The target is the (S)-ureidoglycine aminohydrolase cupin domain-containing protein from Micrococcaceae.

Target sequence: MSTVLHASSLHWAEPVPVDPERIIRGAPATSTHVLFADGKTELGLWRATPGEFTTVHQGYEEFISVIEGEGELIHDDGSRITLNAGTVLILENGWRGRWSIASTLVKSYTTIRA

Starting minibinder: GLSRAEARARFRQAVAVKDQVRAALAAGRAGSPALRRQVRGAIDSMRVVEREINNPLFRRYARYLIEVLEELLEQM

Backbone model:
Amino acid sequence: MSTVLHASSLHWAEPVPVDPERIIRGAPATSTHVLFADGKTELGLWRATPGEFTTVHQGYEEFISVIEGEGELIHDDGSRITLNAGTVLILENGWRGRWSIASTLVKSYTTIRA
Amino acid sequence: GLSRAEARARFRQAVAVKDQVRAALAAGRAGSPALRRQVRGAIDSMRVVEREINNPLFRRYARYLIEVLEELLEQM
Repeated sequence: MSTVLHASSLHWAEPVPVDPERIIRGAPATSTHVLFADGKTELGLWRATPGEFTTVHQGYEEFISVIEGEGELIHDDGSRITLNAGTVLILENGWRGRWSIASTLVKSYTTIRA
Repeated sequence: GLSRAEARARFRQAVAVKDQVRAALAAGRAGSPALRRQVRGAIDSMRVVEREINNPLFRRYARYLIEVLEELLEQM
């Protein structure tokens, strides 16, 4: 038996407001649906509503495929990555930056502890 | 009104209590009178933030934390 999920069919948990200390703009909130976790590796789906907020990746690498939505990832050095359906990227351990979500964004992700 | 710095401190404390209760529930040790008092104190602290802050994002986050803490208290 395989595990199969279509992102558009997911019943998302109630979104969690982003901590106001991290919010730069808007009122973003996020939902996470974990499909697999074994202490080292976690895989799942994540949804973020419009807004801009900071994040820090500490202790893990993240592999991302954007399924829907529009936005940017803005690195601490000011460089920007456009996000839209089909964008695939890797955020390395120690990455710091901001999510800038223009339209509700859904990603598939895998994190691996460093 | 309540300052942004004071609200942040209260958020950190409430989150710490939330994490402590979740850990205690996972270990089968939730329900001590002392821990229940901490949870009620955190709820009261978040109600102060919700009432006193003039920032709607801070009120939204305080309300979220109250809801989570009340659900946890019911499990204890």

All structures here were computed rather than measured, so every effect on binding is a prediction.

The first trial was F58→K, after which the binder was predicted to bind far more loosely. In the parent, meaning the best design so far, F58 sat on helix 3 and rested against the target's P20. With lysine there, the model could not place the binder reliably. Aromatic rings pair well with proline, and a flexible, charged chain was probably a poor substitute.

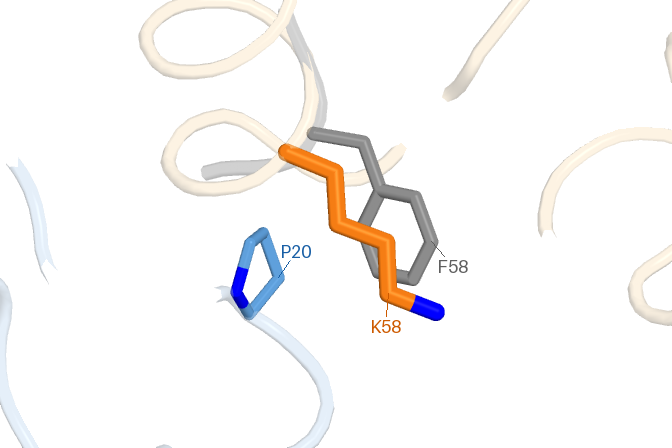
F58→K overlaid on the parent's pose near target P20, with the old side chain gray, the new one orange and the target blue. In every panel, a dashed line is a polar contact in that particular model; only those that persist from model to model count as bonds in the text.

What R60→H did to predicted binding was weaken it sharply. On helix 3, R60 had lain against the target's P17 and A27 and hydrogen-bonded to the backbone of A27 and P28. The variant had no dependable pose, perhaps because histidine was too short to reach that backbone.

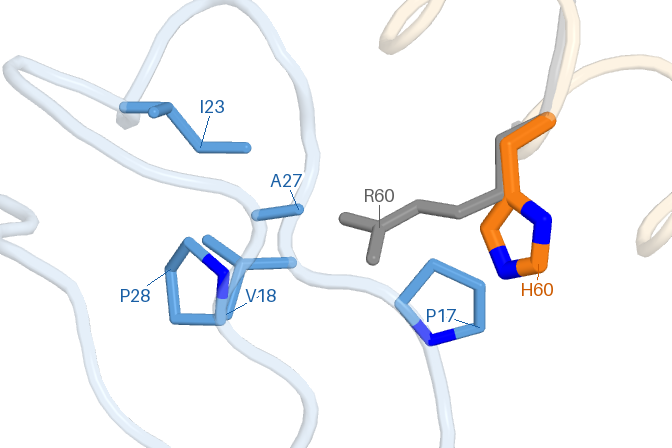
R60→H overlaid on the parent's pose, with target P17, V18, I23, A27 and P28.

By the model's reckoning, the R60→Y variant was a much weaker binder than the parent, and its placement was uncertain. Tyrosine reaches farther than histidine, but a rigid ring tipped with a hydroxyl presumably could not reproduce the hydrogen bonds of arginine's guanidinium group.

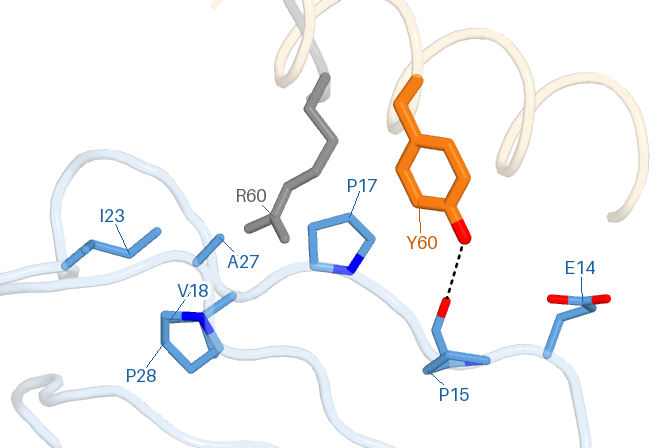
R60→Y among target residues including E14, P17, A27 and P28.

Carrying Y64→F, the binder was expected to hold on far more weakly than the parent. Y64, also on helix 3, had leaned on the target's V16 and P17, and removing just its hydroxyl left no convincing model of the complex. That hydroxyl had shown no hydrogen bond to the target, so the contacts did not explain the loss.

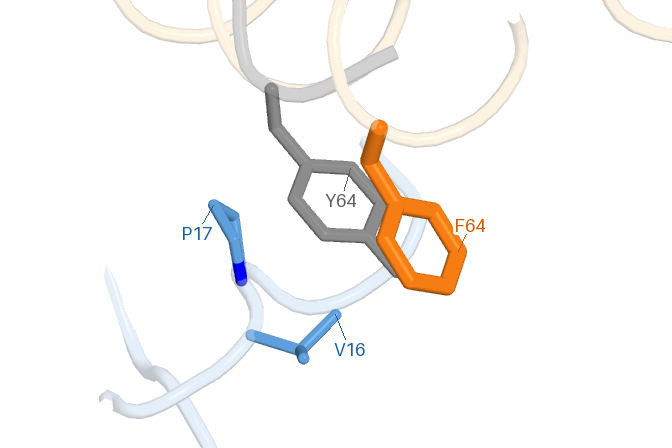
Y64→F beside target V16 and P17.

The R60→L mutation was predicted to lower affinity severely, and no trustworthy pose emerged. Leucine offered hydrocarbon for the target's P17 and A27, but its side chain could not hydrogen-bond to the backbone. Together with histidine and tyrosine, it suggested that this position needed both reach and hydrogen-bond donors.

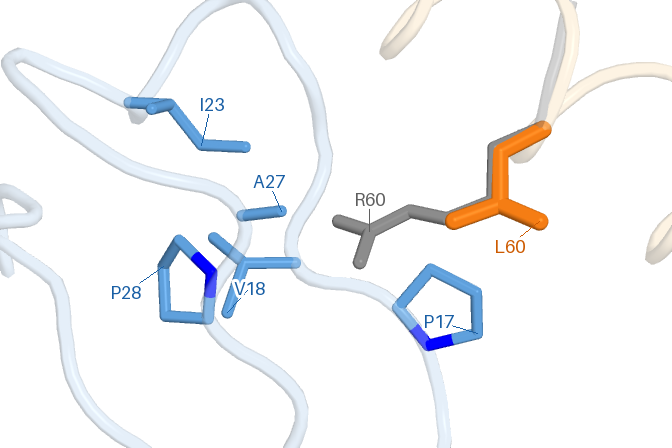
R60→L superimposed on the parent's pose, with target P17, V18, I23, A27 and P28.

After K18→L, the binder was predicted to bind much more loosely. K18, on helix 1, had made no consistent contact with the target, yet the variant could not be positioned with any certainty. The contacts gave no explanation, though an indirect effect on the binder's own fold was possible.

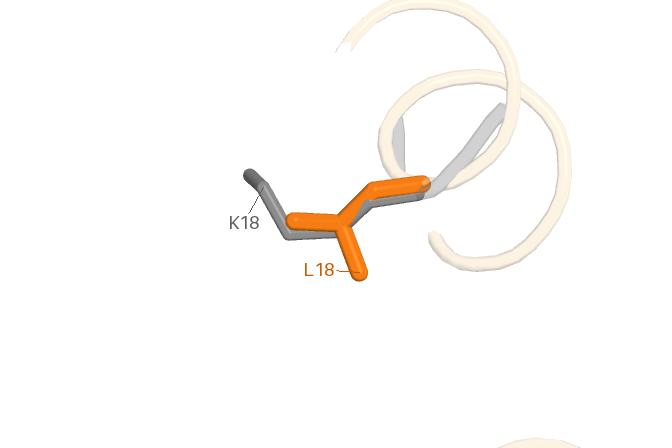
K18→L overlaid on the parent's pose, with no target residue near enough to draw.

The computed effect of Y61→W was to weaken binding greatly. Y61, on helix 3, had nestled against the target's D19 and P20, whereas the variant found no clear binding position. Tryptophan kept the site aromatic, so its extra bulk or its lack of a hydroxyl may have been the trouble.

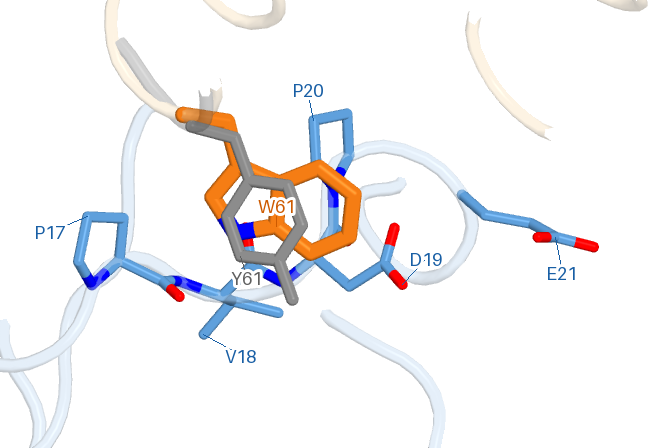
Y61→W laid onto the parent's pose, alongside target residues P17 through E21.

As the model judged it, the E67→R variant was a stronger binder than the parent. E67, on helix 3, had lacked a steady partner, but arginine formed a salt bridge with the target's E14. The binder's Y61 also gained contact with target P17. Reversing the charge plausibly turned a repulsion between glutamates into an attraction. This variant replaced the starting design as the parent.

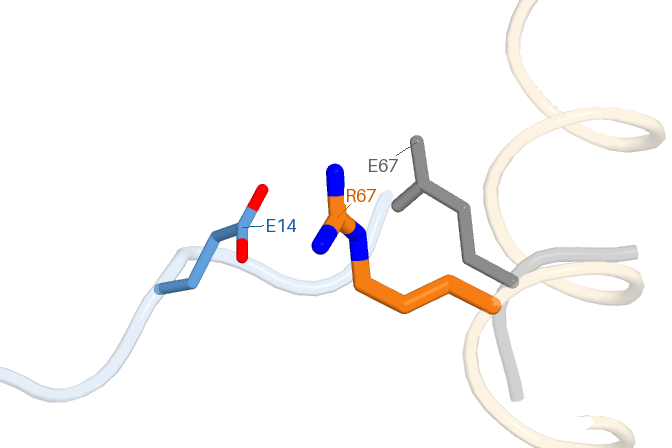
E67→R with target E14.

With L57→A, the design was expected to be a far weaker binder than its new parent. L57, on helix 3, had fitted against a nonpolar patch formed by the target's P20, I23 and A27. The variant's pose was unreliable, consistent with alanine's methyl group being too small to cover that patch.

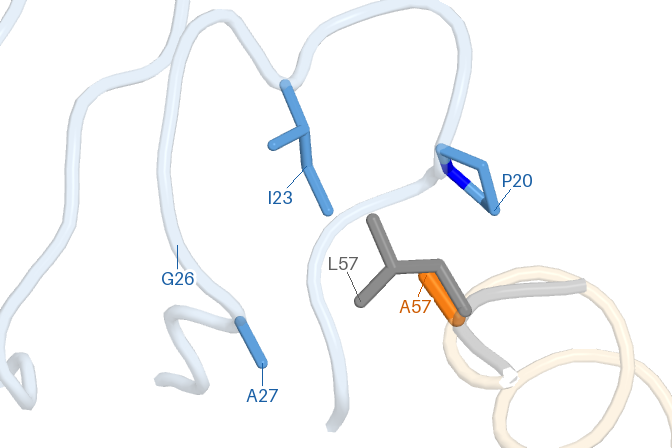
L57→A with target P20, I23, G26 and A27.

The prediction classed Y61→N as strongly affinity-lowering. In this parent, Y61 spanned the target's P17, D19 and P20, and with asparagine the model settled on no credible arrangement. A small amide probably could not replace the ring's broad face. Since the larger tryptophan had also fared badly, the site seemed to suit tyrosine's particular size and shape.

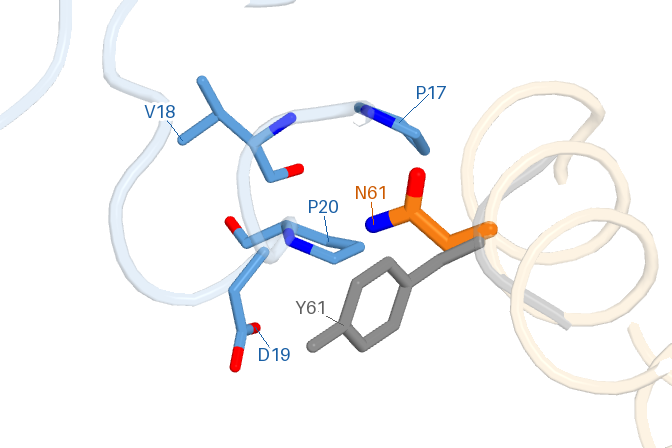
Y61→N overlaid on the parent's pose, with target P17, V18, D19 and P20.

After Y64→H, the binder's predicted grip was much looser. Tyrosine had covered the target's V16 and P17, but the histidine variant could not be placed dependably. Its smaller, more polar ring was presumably a poorer match for those nonpolar side chains.

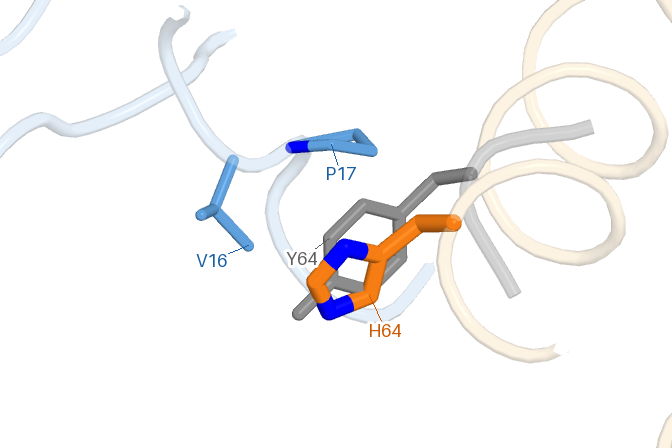
Y64→H next to target V16 and P17.

What Y64→L did to modelled binding was weaken it drastically, leaving the geometry of the complex in doubt. Leucine would ordinarily be a reasonable neighbour for the target's V16 and P17, so hydrophobicity alone appeared insufficient. Tyrosine's length and flat face may have mattered too.

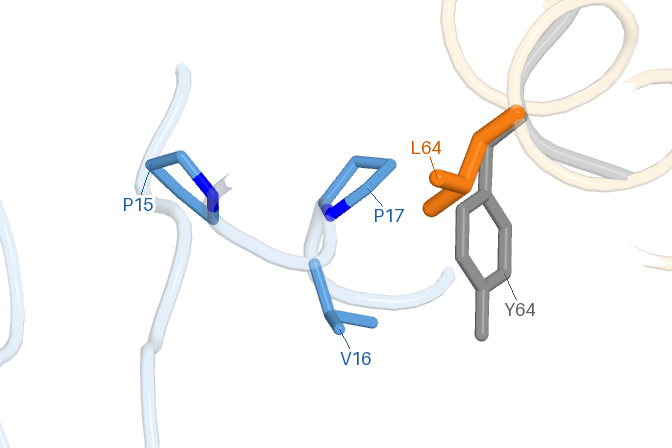
Y64→L superimposed on the parent's pose, with target P15, V16 and P17.

By the model's estimate, the F11→R variant was a weaker binder than the parent. F11, on helix 1, had only grazed the target's P20. Arginine lay against target D19 and formed a salt bridge with it, while the binder's R8 gained a salt bridge to target E21 and its L57 lost contact with P20.

These changes did not readily explain the decline. Fitting a long, charged side chain here may have cost more than the salt bridges returned, since charged groups must shed water to pair up.

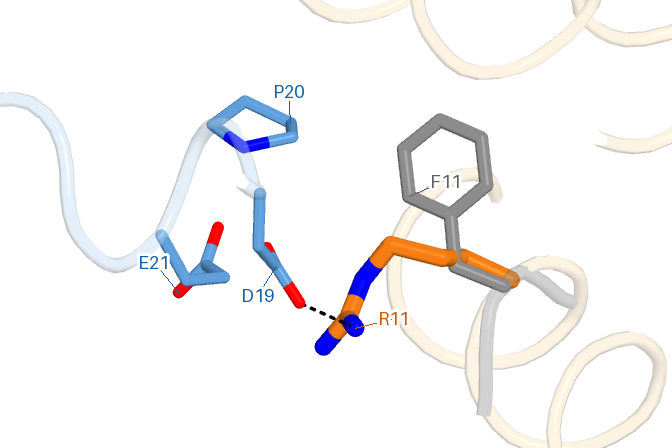
F11→R with target D19, P20 and E21.

Carrying F58→L, the binder was expected to be weaker than the parent. Leucine still met the target's P20, and again the binder's R8 gained a salt bridge to target E21 while its L57 lost touch with P20. A nonpolar replacement seemed easier to accommodate than lysine had been in the earlier parent, but the aromatic ring apparently suited the proline better.

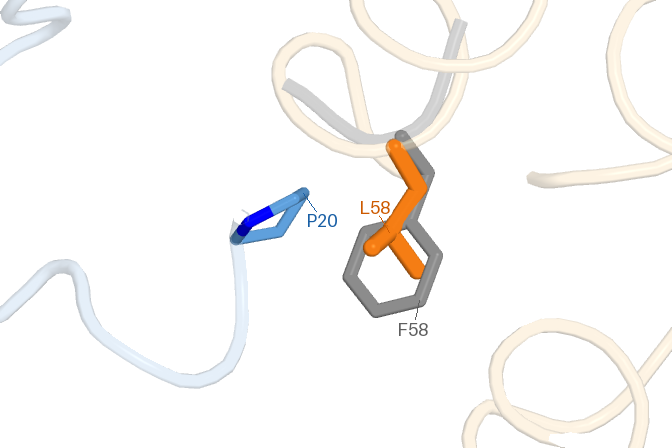
F58→L beside target P20.

The Y64→D variant was computed to have much lower affinity, and it had no well-defined pose. Aspartate removed the ring that had covered the target's V16 and P17 and offered a negative charge instead, probably a poor exchange beside nonpolar residues in an already acidic loop.

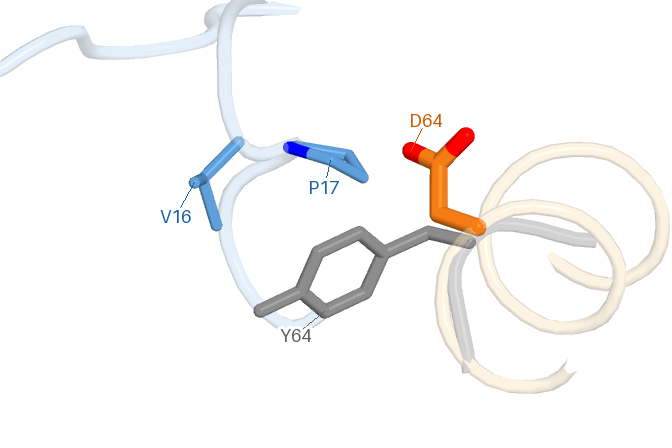
Y64→D laid onto the parent's pose near target V16 and P17.

After Y64→F, this time in the parent carrying R67, the binder was predicted to bind more loosely. The loss was plain but less severe than before, and phenylalanine kept the contacts with target V16 and P17. R67 may have helped hold the complex in place. Tyrosine came out ahead in both backgrounds, hinting at a role for its hydroxyl that the contacts did not reveal.

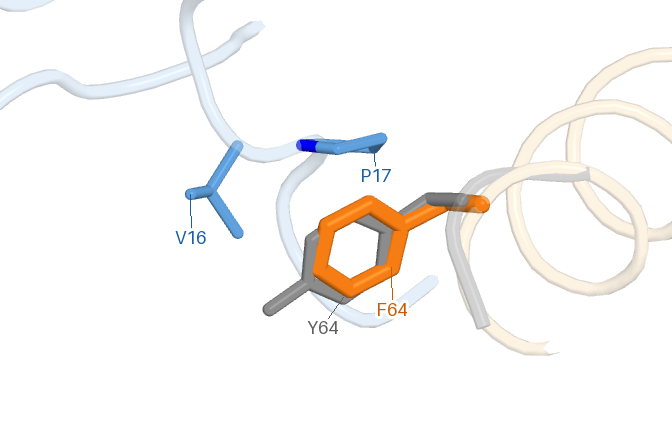
Y64→F in the R67 background, with target V16 and P17.

What F11→N did to predicted binding was strengthen it. Like phenylalanine, asparagine only brushed the target's P20, and the binder's L57 lost its contact with that proline, so the contacts did not account for the gain. A compact, neutral, polar residue may have suited this edge of the interface better than either a bulky ring or a long, charged arginine. The same L57 contact had disappeared with F11→R and F58→L, making its loss a poor guide to the outcome. The mutation was kept.

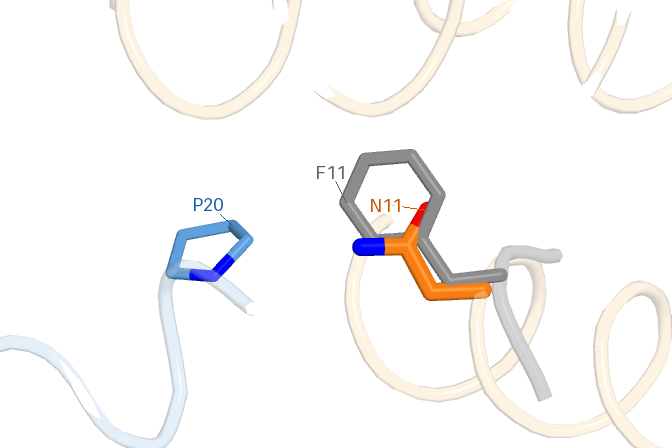
F11→N near target P20.

The best design overall carried E67→R and F11→N, and it was predicted to bind far better than the start.

Final sequence: GLSRAEARARNRQAVAVKDQVRAALAAGRAGSPALRRQVRGAIDSMRVVEREINNPLFRRYARYLIRVLEELLEQM

Its interface was modelled with confidence, with helix 3 lying along a mostly looped stretch of the target from V16 to P28. The binder's Y61 also reached target V18, and on helix 1, R8 rested against target E21 while R12 formed a salt bridge with it. The bridge from R67 to target E14 was not among the final contacts, so that pairing was less certain than the predicted benefit of the mutation itself.

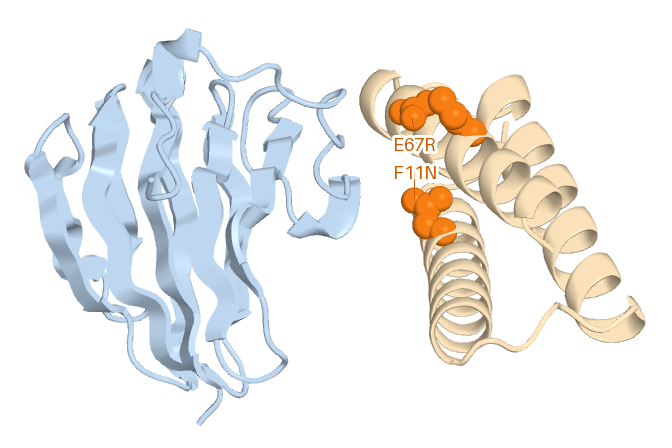
The final complex, with the target pale blue, the binder pale orange and the mutated side chains N11 and R67 as orange spheres.

For this target, the predictions favored an interface carried by positions 57, 58, 60, 61 and 64 of the binder's helix 3. Position 57 called for leucine's nonpolar bulk against target I23 and A27, and position 58 for phenylalanine against target P20. Position 60 needed arginine, able to lie along target P17 and hydrogen-bond to the backbone of A27 and P28. Tyrosine was preferred at 61, across target P17 to P20, and at 64, over target V16 and P17. Around that core, the predictions favored arginine over glutamate at 67, a small, neutral asparagine at 11, and lysine over leucine at 18.

The changes to avoid were shrinking the core side chains, putting charges against the target's valine and prolines, and giving up R60's backbone hydrogen bonds. Even conservative aromatic swaps lowered predicted affinity, and the extra salt bridges that came with arginine at 11 were not enough to make a better design.